Designing a nanobody against CA_C0126

The target is nucleoid-associated protein CA_C0126: MAKGGFPGMGGGNMNNLIKQAQKFQKQMEDMQKEIENKEFTATVGGGAVSATVSGKKEITEIKIKPEVVDPDDVEMLQDLILSACNEALKKAEEETSGEMKKLTGGLNIPGL

The starting nanobody, numbered sequentially like the target: QVQLVESGGGLVQAGASLRLSCAASGSISSSRYFTLGWYRQAPGKQRELVAAILDGSAFTNYADSVKGRFTISRDRAKNMVYLQMNSLKPEDTAVYYCNFEPFRGPEVYDSWGQGTQVTVSS

Computed backbone of the complex, before any changes:
């Protein structure tokens, strides 16, 4: 039998490689579910505004202290909200990148 | 770039008062949309907000543990921020940091002072 593809070759080795690939896939799936369930909150303006994002990178909550809402200075409120959202997104990205990098062994490009 | 220098810390007995000062310099004079605040960090604990004042607004905020005892204030002409600390407790023992927080995109970072030690003995 040709060594590449004969029936008995690597039956045990091929099953072990498949099991290792399945274990890695399961680990990736479990990590993804864990990350998706996480929430990341940033507060800015000394408590004036907070934003919460999910591990799916969705903004799920914004809290605004009514005392900072000034109709004559909408730009300050806009900047507070932008800053809170961006900081929460930054936290989510840092956490998710670190967790995925540990599992992939530092691969920079998926599939290259 | 904003630079911050704290002063006024020390060792006091419970029930005493202290006033912390923070001198701000650099680009703060041309800045809008920022917060000046006091944070503290006790040994083995995370840094926590104590008090904050939003520049250009009436908004102030205090940690629950210091409400009614501490007062933040700002002297815009001197670029100073103060923390008046009354009825001090041993639990208030920490390094106190002055903070400048601009409201900007990802390339704008907070500025911090070096810290000033406050120790309250029983």
């Amino acid at each position: 039998m040709a060594k590449g593809g004969f029936p008995g070759m690597g039956g045990g080795n091929m099953n072990n490689l498949i099991k290792q690939a399945q274990k890695f896939q399961k680990q990736m799936e479990d990590m993804q579910k864990e990350i998706e369930n996480k929430e990341f909150t940033a507060t800015v303006g000394g408590g004036a505004v907070s934003a919460t994002v999910s591990g799916k990178k969705e903004i799920t909550e914004i809290k605004i202290k009514p005392e900072v809402v000034d109709p004559d200075d909408v730009e300050m409120l806009q900047d507070l909200i932008l800053s809170a959202c961006n900081e929460a997104l930054k936290k989510a990205e840092e956490e998710t990148s670190g967790e995925m990098k540990k599992l992939t062994g530092g691969l920079n490009i998926p599939g290259l | 770039q904003v630079q911050l220098v704290e002063s006024g810390g020390g060792l006091v007995q419970a029930g005493a008062s202290l006033r912390l000062s923070c001198a701000a310099s650099g680009s703060i004079s041309s800045s809008r949309y920022f917060t000046l605040g006091w944070y503290r960090q006790a040994p083995g604990k995370q840094r926590e907000l104590v008090a904050a004042i939003l520049d250009g607004s009436a908004f102030t905020n205090y940690a629950d543990s210091v409400k009614g005892r501490f007062t933040i204030s700002r002297d815009r002409a001197k670029n100073m921020v103060y923390l008046q600390m009354n009825s001090l407790k041993p639990e208030d023992t920490a390094v106190y940091y002055c903070n400048f927080e601009p409201f900007r995109g990802p390339e704008v970072y907070d500025s911090w002072g070096q810290g000033t030690q406050v120790t309250v003995s029983s």

All structures and binding outcomes here are computed predictions, not assay results.

1. The binder's Thr35 (CDR1) lies against the target's Gly45, and its Phe103 (CDR3) against Gly45, Asp79 and Leu80. Would T35L with F103I be a step backward? Yes, predicted binding worsens. The mutant cannot be placed reliably, so crowding by leucine or loss of the aromatic ring remain guesses. The starting design stays as the parent sequence.

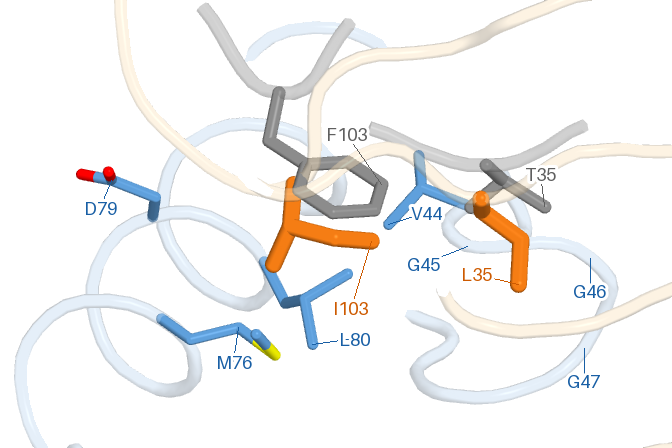
T35L and F103I, laid onto the earlier pose near the target's Gly45, Asp79 and Leu80, with old side chains gray, new ones orange and target residues blue. Each close-up shows one of several predicted models, with close polar atoms joined by dashes; the discussion ignores those that don't recur across predictions.

2. Gly56 (CDR2) grazes the target's Met76, while Tyr109 (CDR3) has no lasting partner. With G56Y and Y109W, does predicted binding go down? No, it holds roughly steady. Tyr56 only brushes the target's Asp73 and Met76, Trp109 stays unengaged, and the binder's Glu101 loses its hydrogen bond to Gly45. Larger rings seem to add little here, and neither is kept.

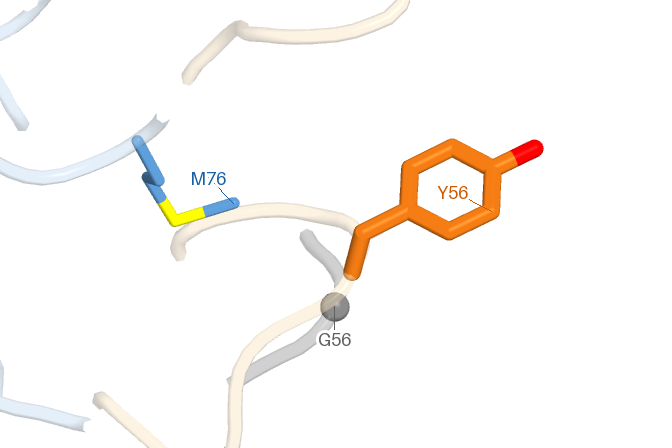
G56Y beside the target's Met76.

3. Neither Ala58 (CDR2) nor Pro106 (CDR3) holds onto the target. Do A58S and P106G make a weaker binder in the model? No, a stronger one, which becomes the parent sequence. Ser58 stays free, but the Gly106 backbone hydrogen-bonds to the target's Asn86. The binder's Arg32 gains a salt bridge to Glu75, Val108 meets Glu87, and Tyr33 reaches Asp79 while losing its hydrogen bond to Glu75. Replacing rigid proline plausibly lets CDR3 settle along the target's helix, though Ser58 may contribute.

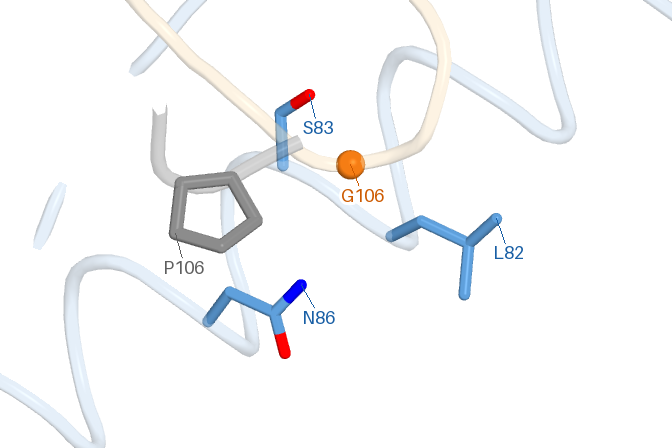
P106G near the target's Ser83 and Asn86, with the old binder laid onto the new pose.

4. The backbones of Gly105 and Gly106 hydrogen-bond to the target's Asp79 and Asn86, respectively. After G105I and G106D, is binding expected to fall? Yes, it falls, and both are discarded. Ile105 merely skims the target's Ser83, Asp106 disengages, and the binder's Glu101 and Val108 lose their contacts. Side chains may hinder this close approach, especially an acid beside an acidic helix.

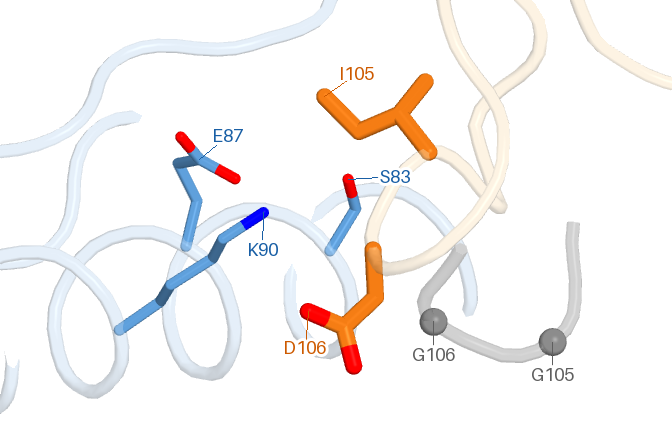
G105I and G106D near the target's Ser83 and Glu87, with the old binder laid onto the new pose.

5. Tyr33 (CDR1) covers the target's Asp73, Glu75, Met76 and Asp79, hydrogen-bonding to Asp73 and the Met76 backbone. Glu101 (CDR3) bonds to the target's Gly45 backbone. Is Y33V with E101D predicted to be favourable or unfavourable? Unfavourable, so the parent sequence stands. Val33 retains only Met76 and Asp79, Asp101 lets go, and other CDR3 contacts disappear. Both replacements are probably too short.

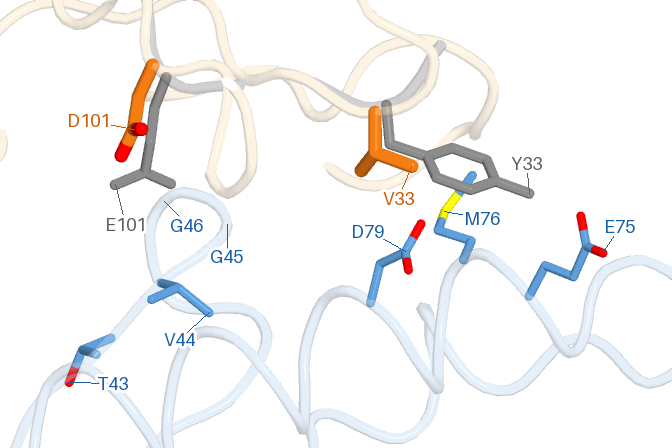
Y33V and E101D with the target's Gly45, Glu75, Met76 and Asp79.

6. Glu101 bonds to the target's Gly45 backbone, and Arg104 (CDR3) just reaches its Asp79. Would E101Q with R104A set predicted binding back? No, it is a step forward, and both enter the parent sequence. Gln101 keeps the bond and Ala104 remains marginal, so contacts do not explain the gain. Glutamine may suit a backbone partner because it has glutamate's reach without a charge to bury.

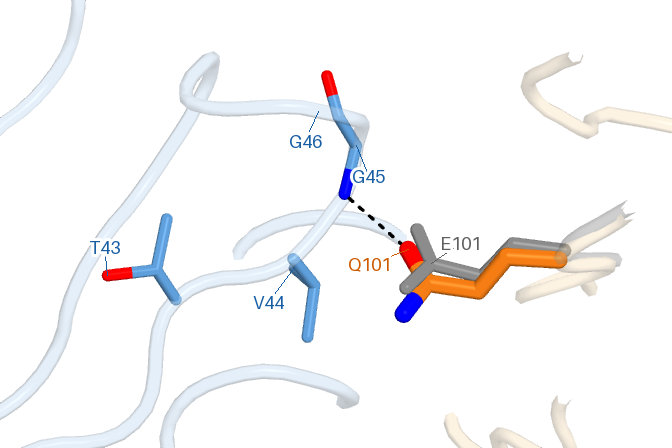
E101Q beside the target's Val44, Gly45 and Gly46.

7. Tyr33 hydrogen-bonds to the target's Asp73 and covers the helix next to it, while Asp55 (CDR2) grazes Met76. If Y33F and D55N are introduced, does modelled binding drop? No, it stays about level, and neither is adopted. Phe33 still covers the target's Glu75, Met76 and Asp79, and Asn55 remains peripheral. The ring may matter more than the hydroxyl, although a new salt bridge from the binder's Arg32 to Asp73 could be compensating.

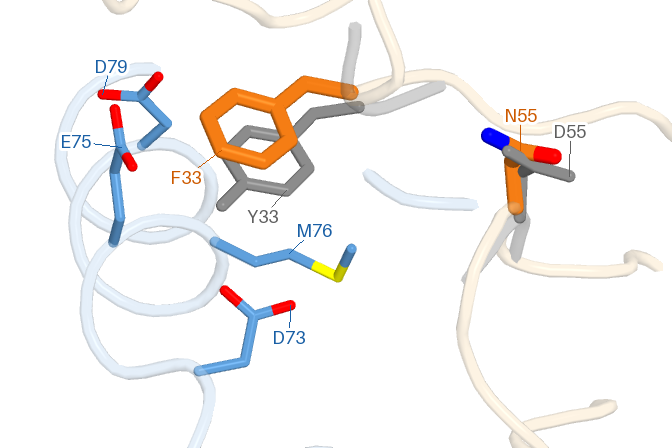
Y33F and D55N near the target's Asp73, Glu75 and Met76.

8. Arg32 (CDR1) forms a salt bridge with the target's Glu75, and Phe59 (CDR2) rests on its Gly47, Ala48, Lys65, Glu67 and Val68. Do R32K and F59Y weaken predicted binding? No, it is essentially unchanged, as is the parent sequence. Lys32 preserves the bridge and Tyr59 gives up only Gly47. Retaining the charge and the ring apparently suffices.

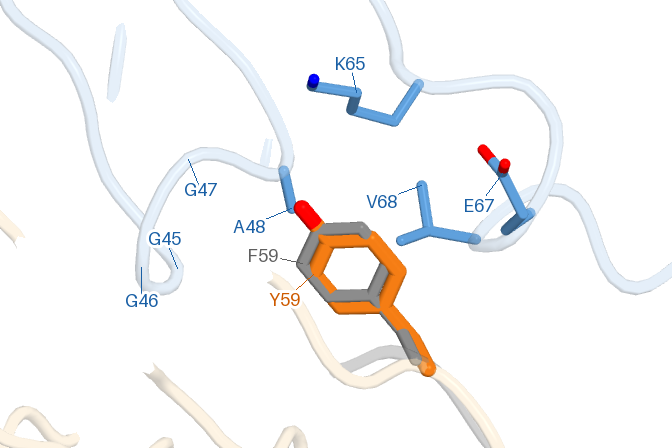
F59Y against the target's Ala48, Lys65, Glu67 and Val68.

9. Ser30 (CDR1) has no regular contact, Gly56 brushes the target's Met76, and Glu107 (CDR3) brushes its Ser83. After S30L, G56K and E107Y, does computed binding decline? No, it rises instead, making this mutant the parent sequence. Leu30 stays free and Lys56 marginal, but the Tyr107 backbone hydrogen-bonds to the target's Ser83. Removing an acid and adding a base may also suit this acidic surface, though no substitution can be credited alone.

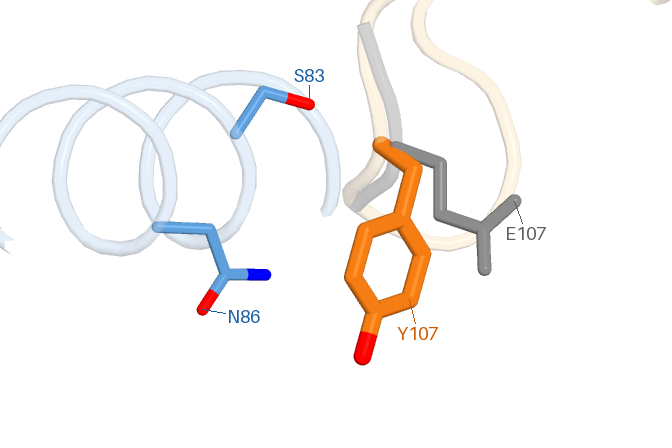
E107Y beside the target's Ser83 and Asn86.

10. Tyr33 spans the target's Asp73, Glu75, Met76 and Asp79, Ala52 (CDR2) sits against its Gly46, and Gly105 bonds to Asp79. Are Y33N, A52Q and G105K favourable or unfavourable in the model? Strongly unfavourable, and all are rejected. Asn33 touches Met76 and hydrogen-bonds to Asp79 but covers less. Gln52 and Lys105 retain their partners, yet the binder's Leu49 and Gln101 detach from Gly46 and Gly45. Losing the ring and crowding the target's glycine loop are both plausible causes.

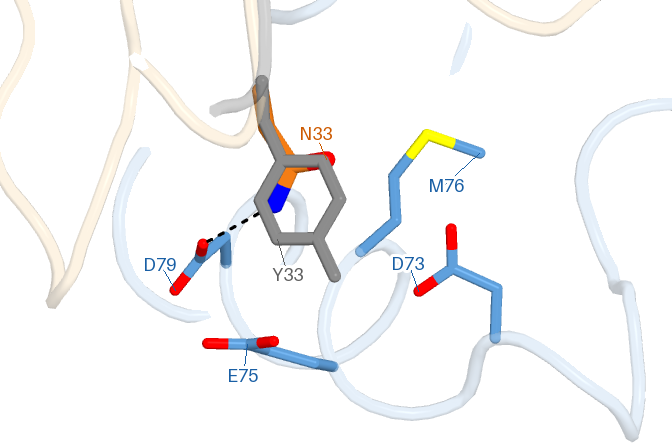
Y33N among the target's Asp73, Glu75, Met76 and Asp79.

11. Asn61 (CDR2) hydrogen-bonds to the target's Gly46 backbone. Phe103 lies across its Met76, Asp79 and Leu80, with a backbone bond to Ser83. Would N61G with F103L be a predicted step backward? Yes, a large one, and neither is retained. Gly61 has no side chain to make the bond, and Leu103 holds only Leu80. Leucine is hydrophobic too, but probably cannot match the ring's broad face.

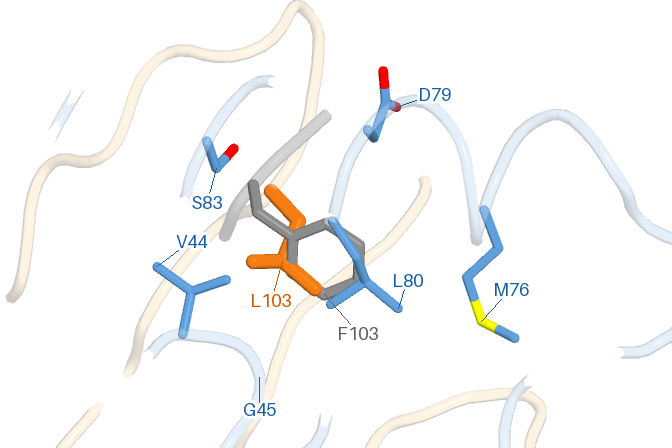
F103L near the target's Met76, Asp79 and Leu80.

12. Tyr33 covers the target's Met76 and nearby acids, Ser57 (CDR2) skims its Glu67 and Met76, and Asn61 bonds to Gly46. With Y33L, S57A and N61G, does predicted binding go down? Yes, sharply, so the parent sequence remains. No trustworthy binding arrangement emerges. Removing both the ring and the amide is a likelier cause than trimming a peripheral serine.

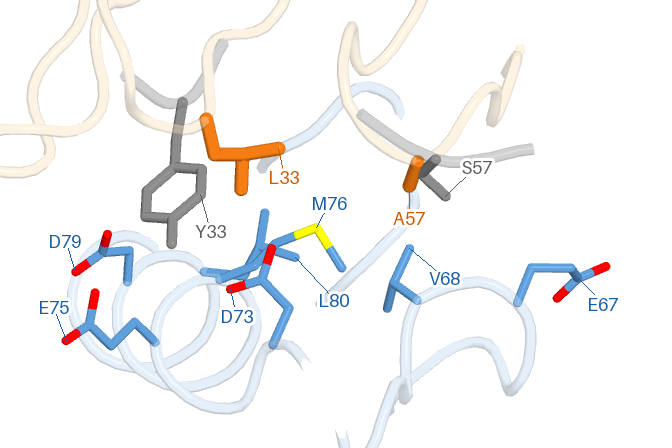
Y33L and S57A near the target's Glu67, Asp73 and Met76.

13. Ser57 lightly meets the target's Glu67 and Met76. The Gly106 backbone bonds to the target's Ser83 and Asn86, and the Tyr107 backbone to Ser83. Do S57D, G106A and Y107I make a weaker predicted binder? Yes, far weaker, and they are set aside. The mutant's position is too uncertain to read contacts. Asp57 might repel Glu67, while alanine and branched isoleucine might distort CDR3.

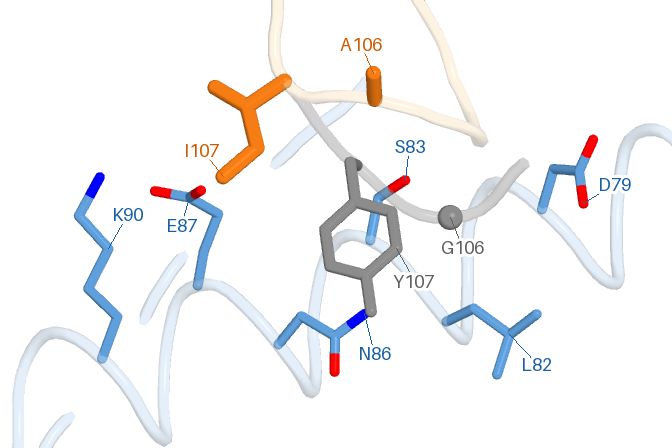
G106A and Y107I, laid onto the earlier pose near the target's Ser83 and Asn86.

14. Ser57 sits loosely by the target's Glu67 and Met76, while Gly106 bonds to its Ser83 and Asn86. After S57R and G106N, is binding expected to fall? Yes, it falls, and neither is carried forward. Arg57 gains a salt bridge to the target's Asp70 and leans on Met76, but Asn106 holds only Ser83. The binder's Gly105 switches from Asp79 to Ser83, and Phe103 loses its Ser83 bond. This rearrangement of CDR3 may outweigh the new charge pair.

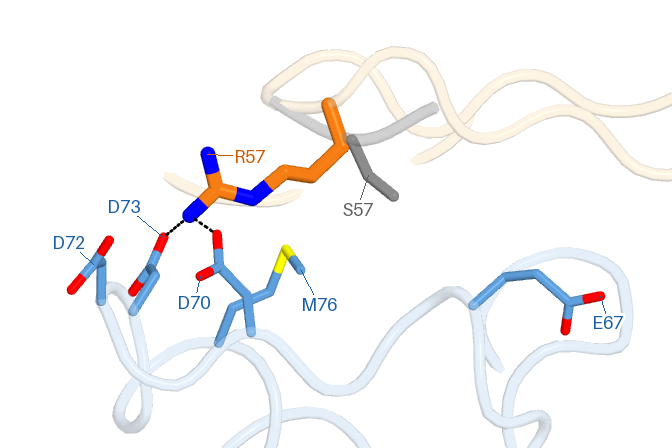
S57R near the target's Asp70 and Met76.

15. Ala52 nestles against the target's Gly46, and Phe59 covers its Gly47, Ala48, Lys65 and Val68. Is A52S with F59M predicted to be favourable or unfavourable? Very unfavourable, leaving the parent sequence in place. Ser52 scarcely reaches Gly46, and Met59 trades Lys65 for Glu67. Contacts change modestly for such a loss, but a polar hydroxyl and a flexible chain may fit this shallow surface less snugly.

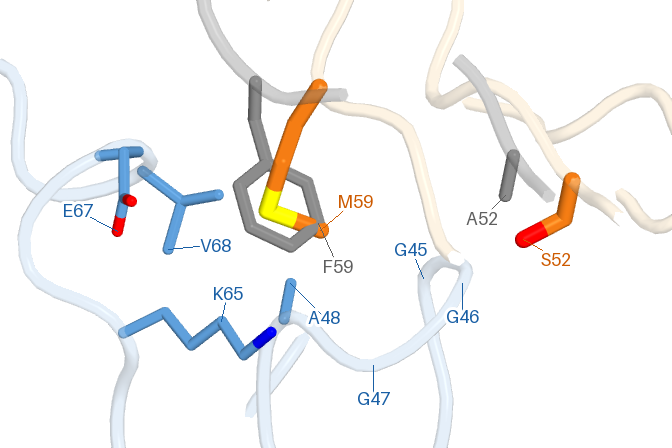
A52S and F59M by the target's Gly46, Ala48 and Val68.

16. Tyr33 hydrogen-bonds to the target's Asp73, Asn61 to its Gly46 backbone, and Tyr107, through its own backbone, to Ser83. Would Y33F, N61D and Y107Q set modelled binding back? Yes, greatly, and none is kept. Phe33 stays on the helix but releases Asp73, Asp61 turns to a salt bridge with the target's Lys65, and Gln107 only grazes Ser83. Since Y33F was tolerated in mutant 7, suspicion falls on the other substitutions. Aspartate, unlike asparagine, has no side-chain hydrogen-bond donor.

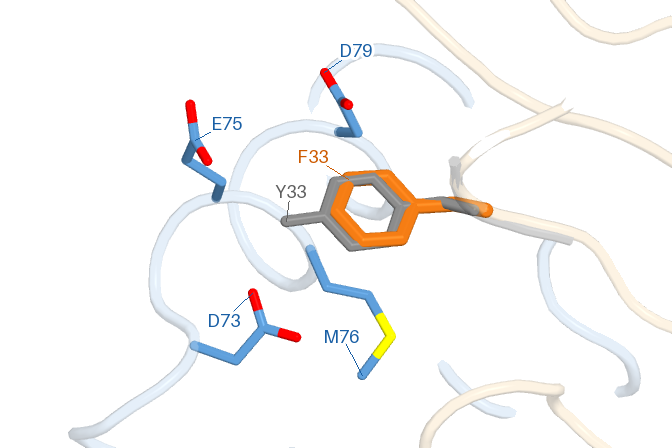
Y33F beside the target's Asp73, Glu75, Met76 and Asp79.

17. Phe59 covers the target's Gly47, Ala48, Lys65 and Val68, Phe103 covers Met76, Asp79 and Leu80, and both Phe103 and Tyr107 bond to Ser83. With F59Y, F103I and Y107W, does predicted binding drop? Yes, steeply, so these are discarded. Tyr59 adds hydrogen bonds to the target's Gly47 and Ala48 backbone, and Trp107 adds contact with Asn86 and Lys90. However, Ile103 loses Met76 and Ser83, and the binder's Gly105 releases Asp79. F103I is the main suspect, since F59Y was tolerated in mutant 8 and every mutant lacking Phe103 fares worse.

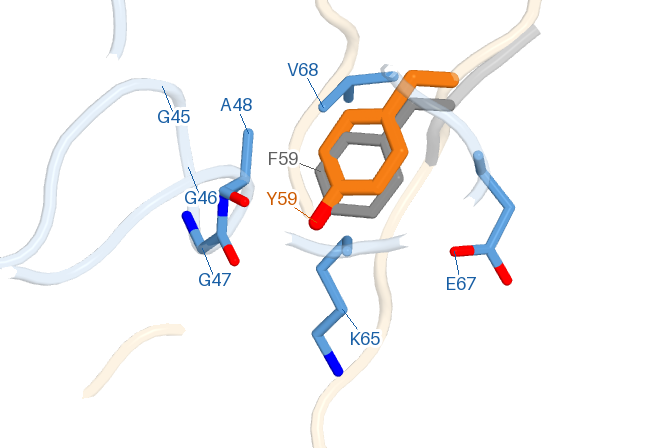
F59Y with the target's Gly47, Ala48, Lys65 and Val68.

The best design overall is mutant 9, carrying S30L, G56K, A58S, E101Q, R104A, P106G and E107Y. It is predicted to bind far better than the starting design, with moderate confidence in its interface.

Its sequence: QVQLVESGGGLVQAGASLRLSCAASGSISLSRYFTLGWYRQAPGKQRELVAAILDKSSFTNYADSVKGRFTISRDRAKNMVYLQMNSLKPEDTAVYYCNFQPFAGGYVYDSWGQGTQVTVSS

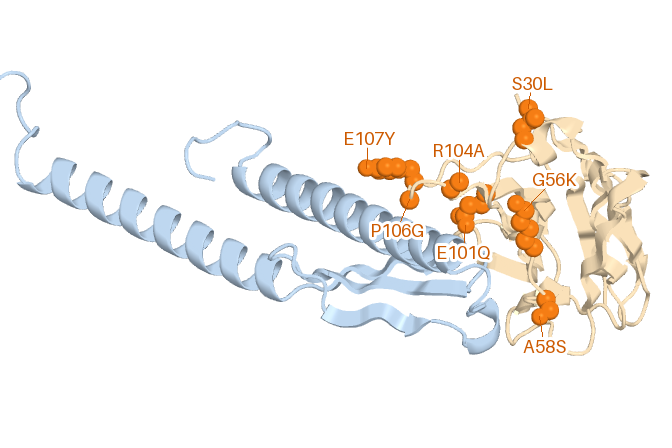
The final complex, with the target pale blue, the binder pale orange and side chains that differ from the start as orange spheres.

Because substitutions always come in groups, preferences at single positions are inferences. The predictions favour aromatic rings at binder positions 33 and 103, covering the target's helix around Met76, Asp79 and Leu80, and at 59, over Ala48 and Val68. A positive side chain at 32 pairs with the target's Glu75.

Against the target's Gly45 and Gly46, they favour small Thr35 and Ala52 on the binder, with the neutral amides Asn61 and Gln101 bonding to the exposed backbone. In CDR3, they favour Gly105 and Gly106, followed by Tyr107, letting the binder's backbone bond to the target's Asp79, Ser83 and Asn86.

The predictions argue against replacing those rings with non-aromatic side chains, giving the CDR3 glycines side chains, removing the Asn61 amide or adding acids near this acidic surface. New salt bridges do not appear to make up for disturbing these features.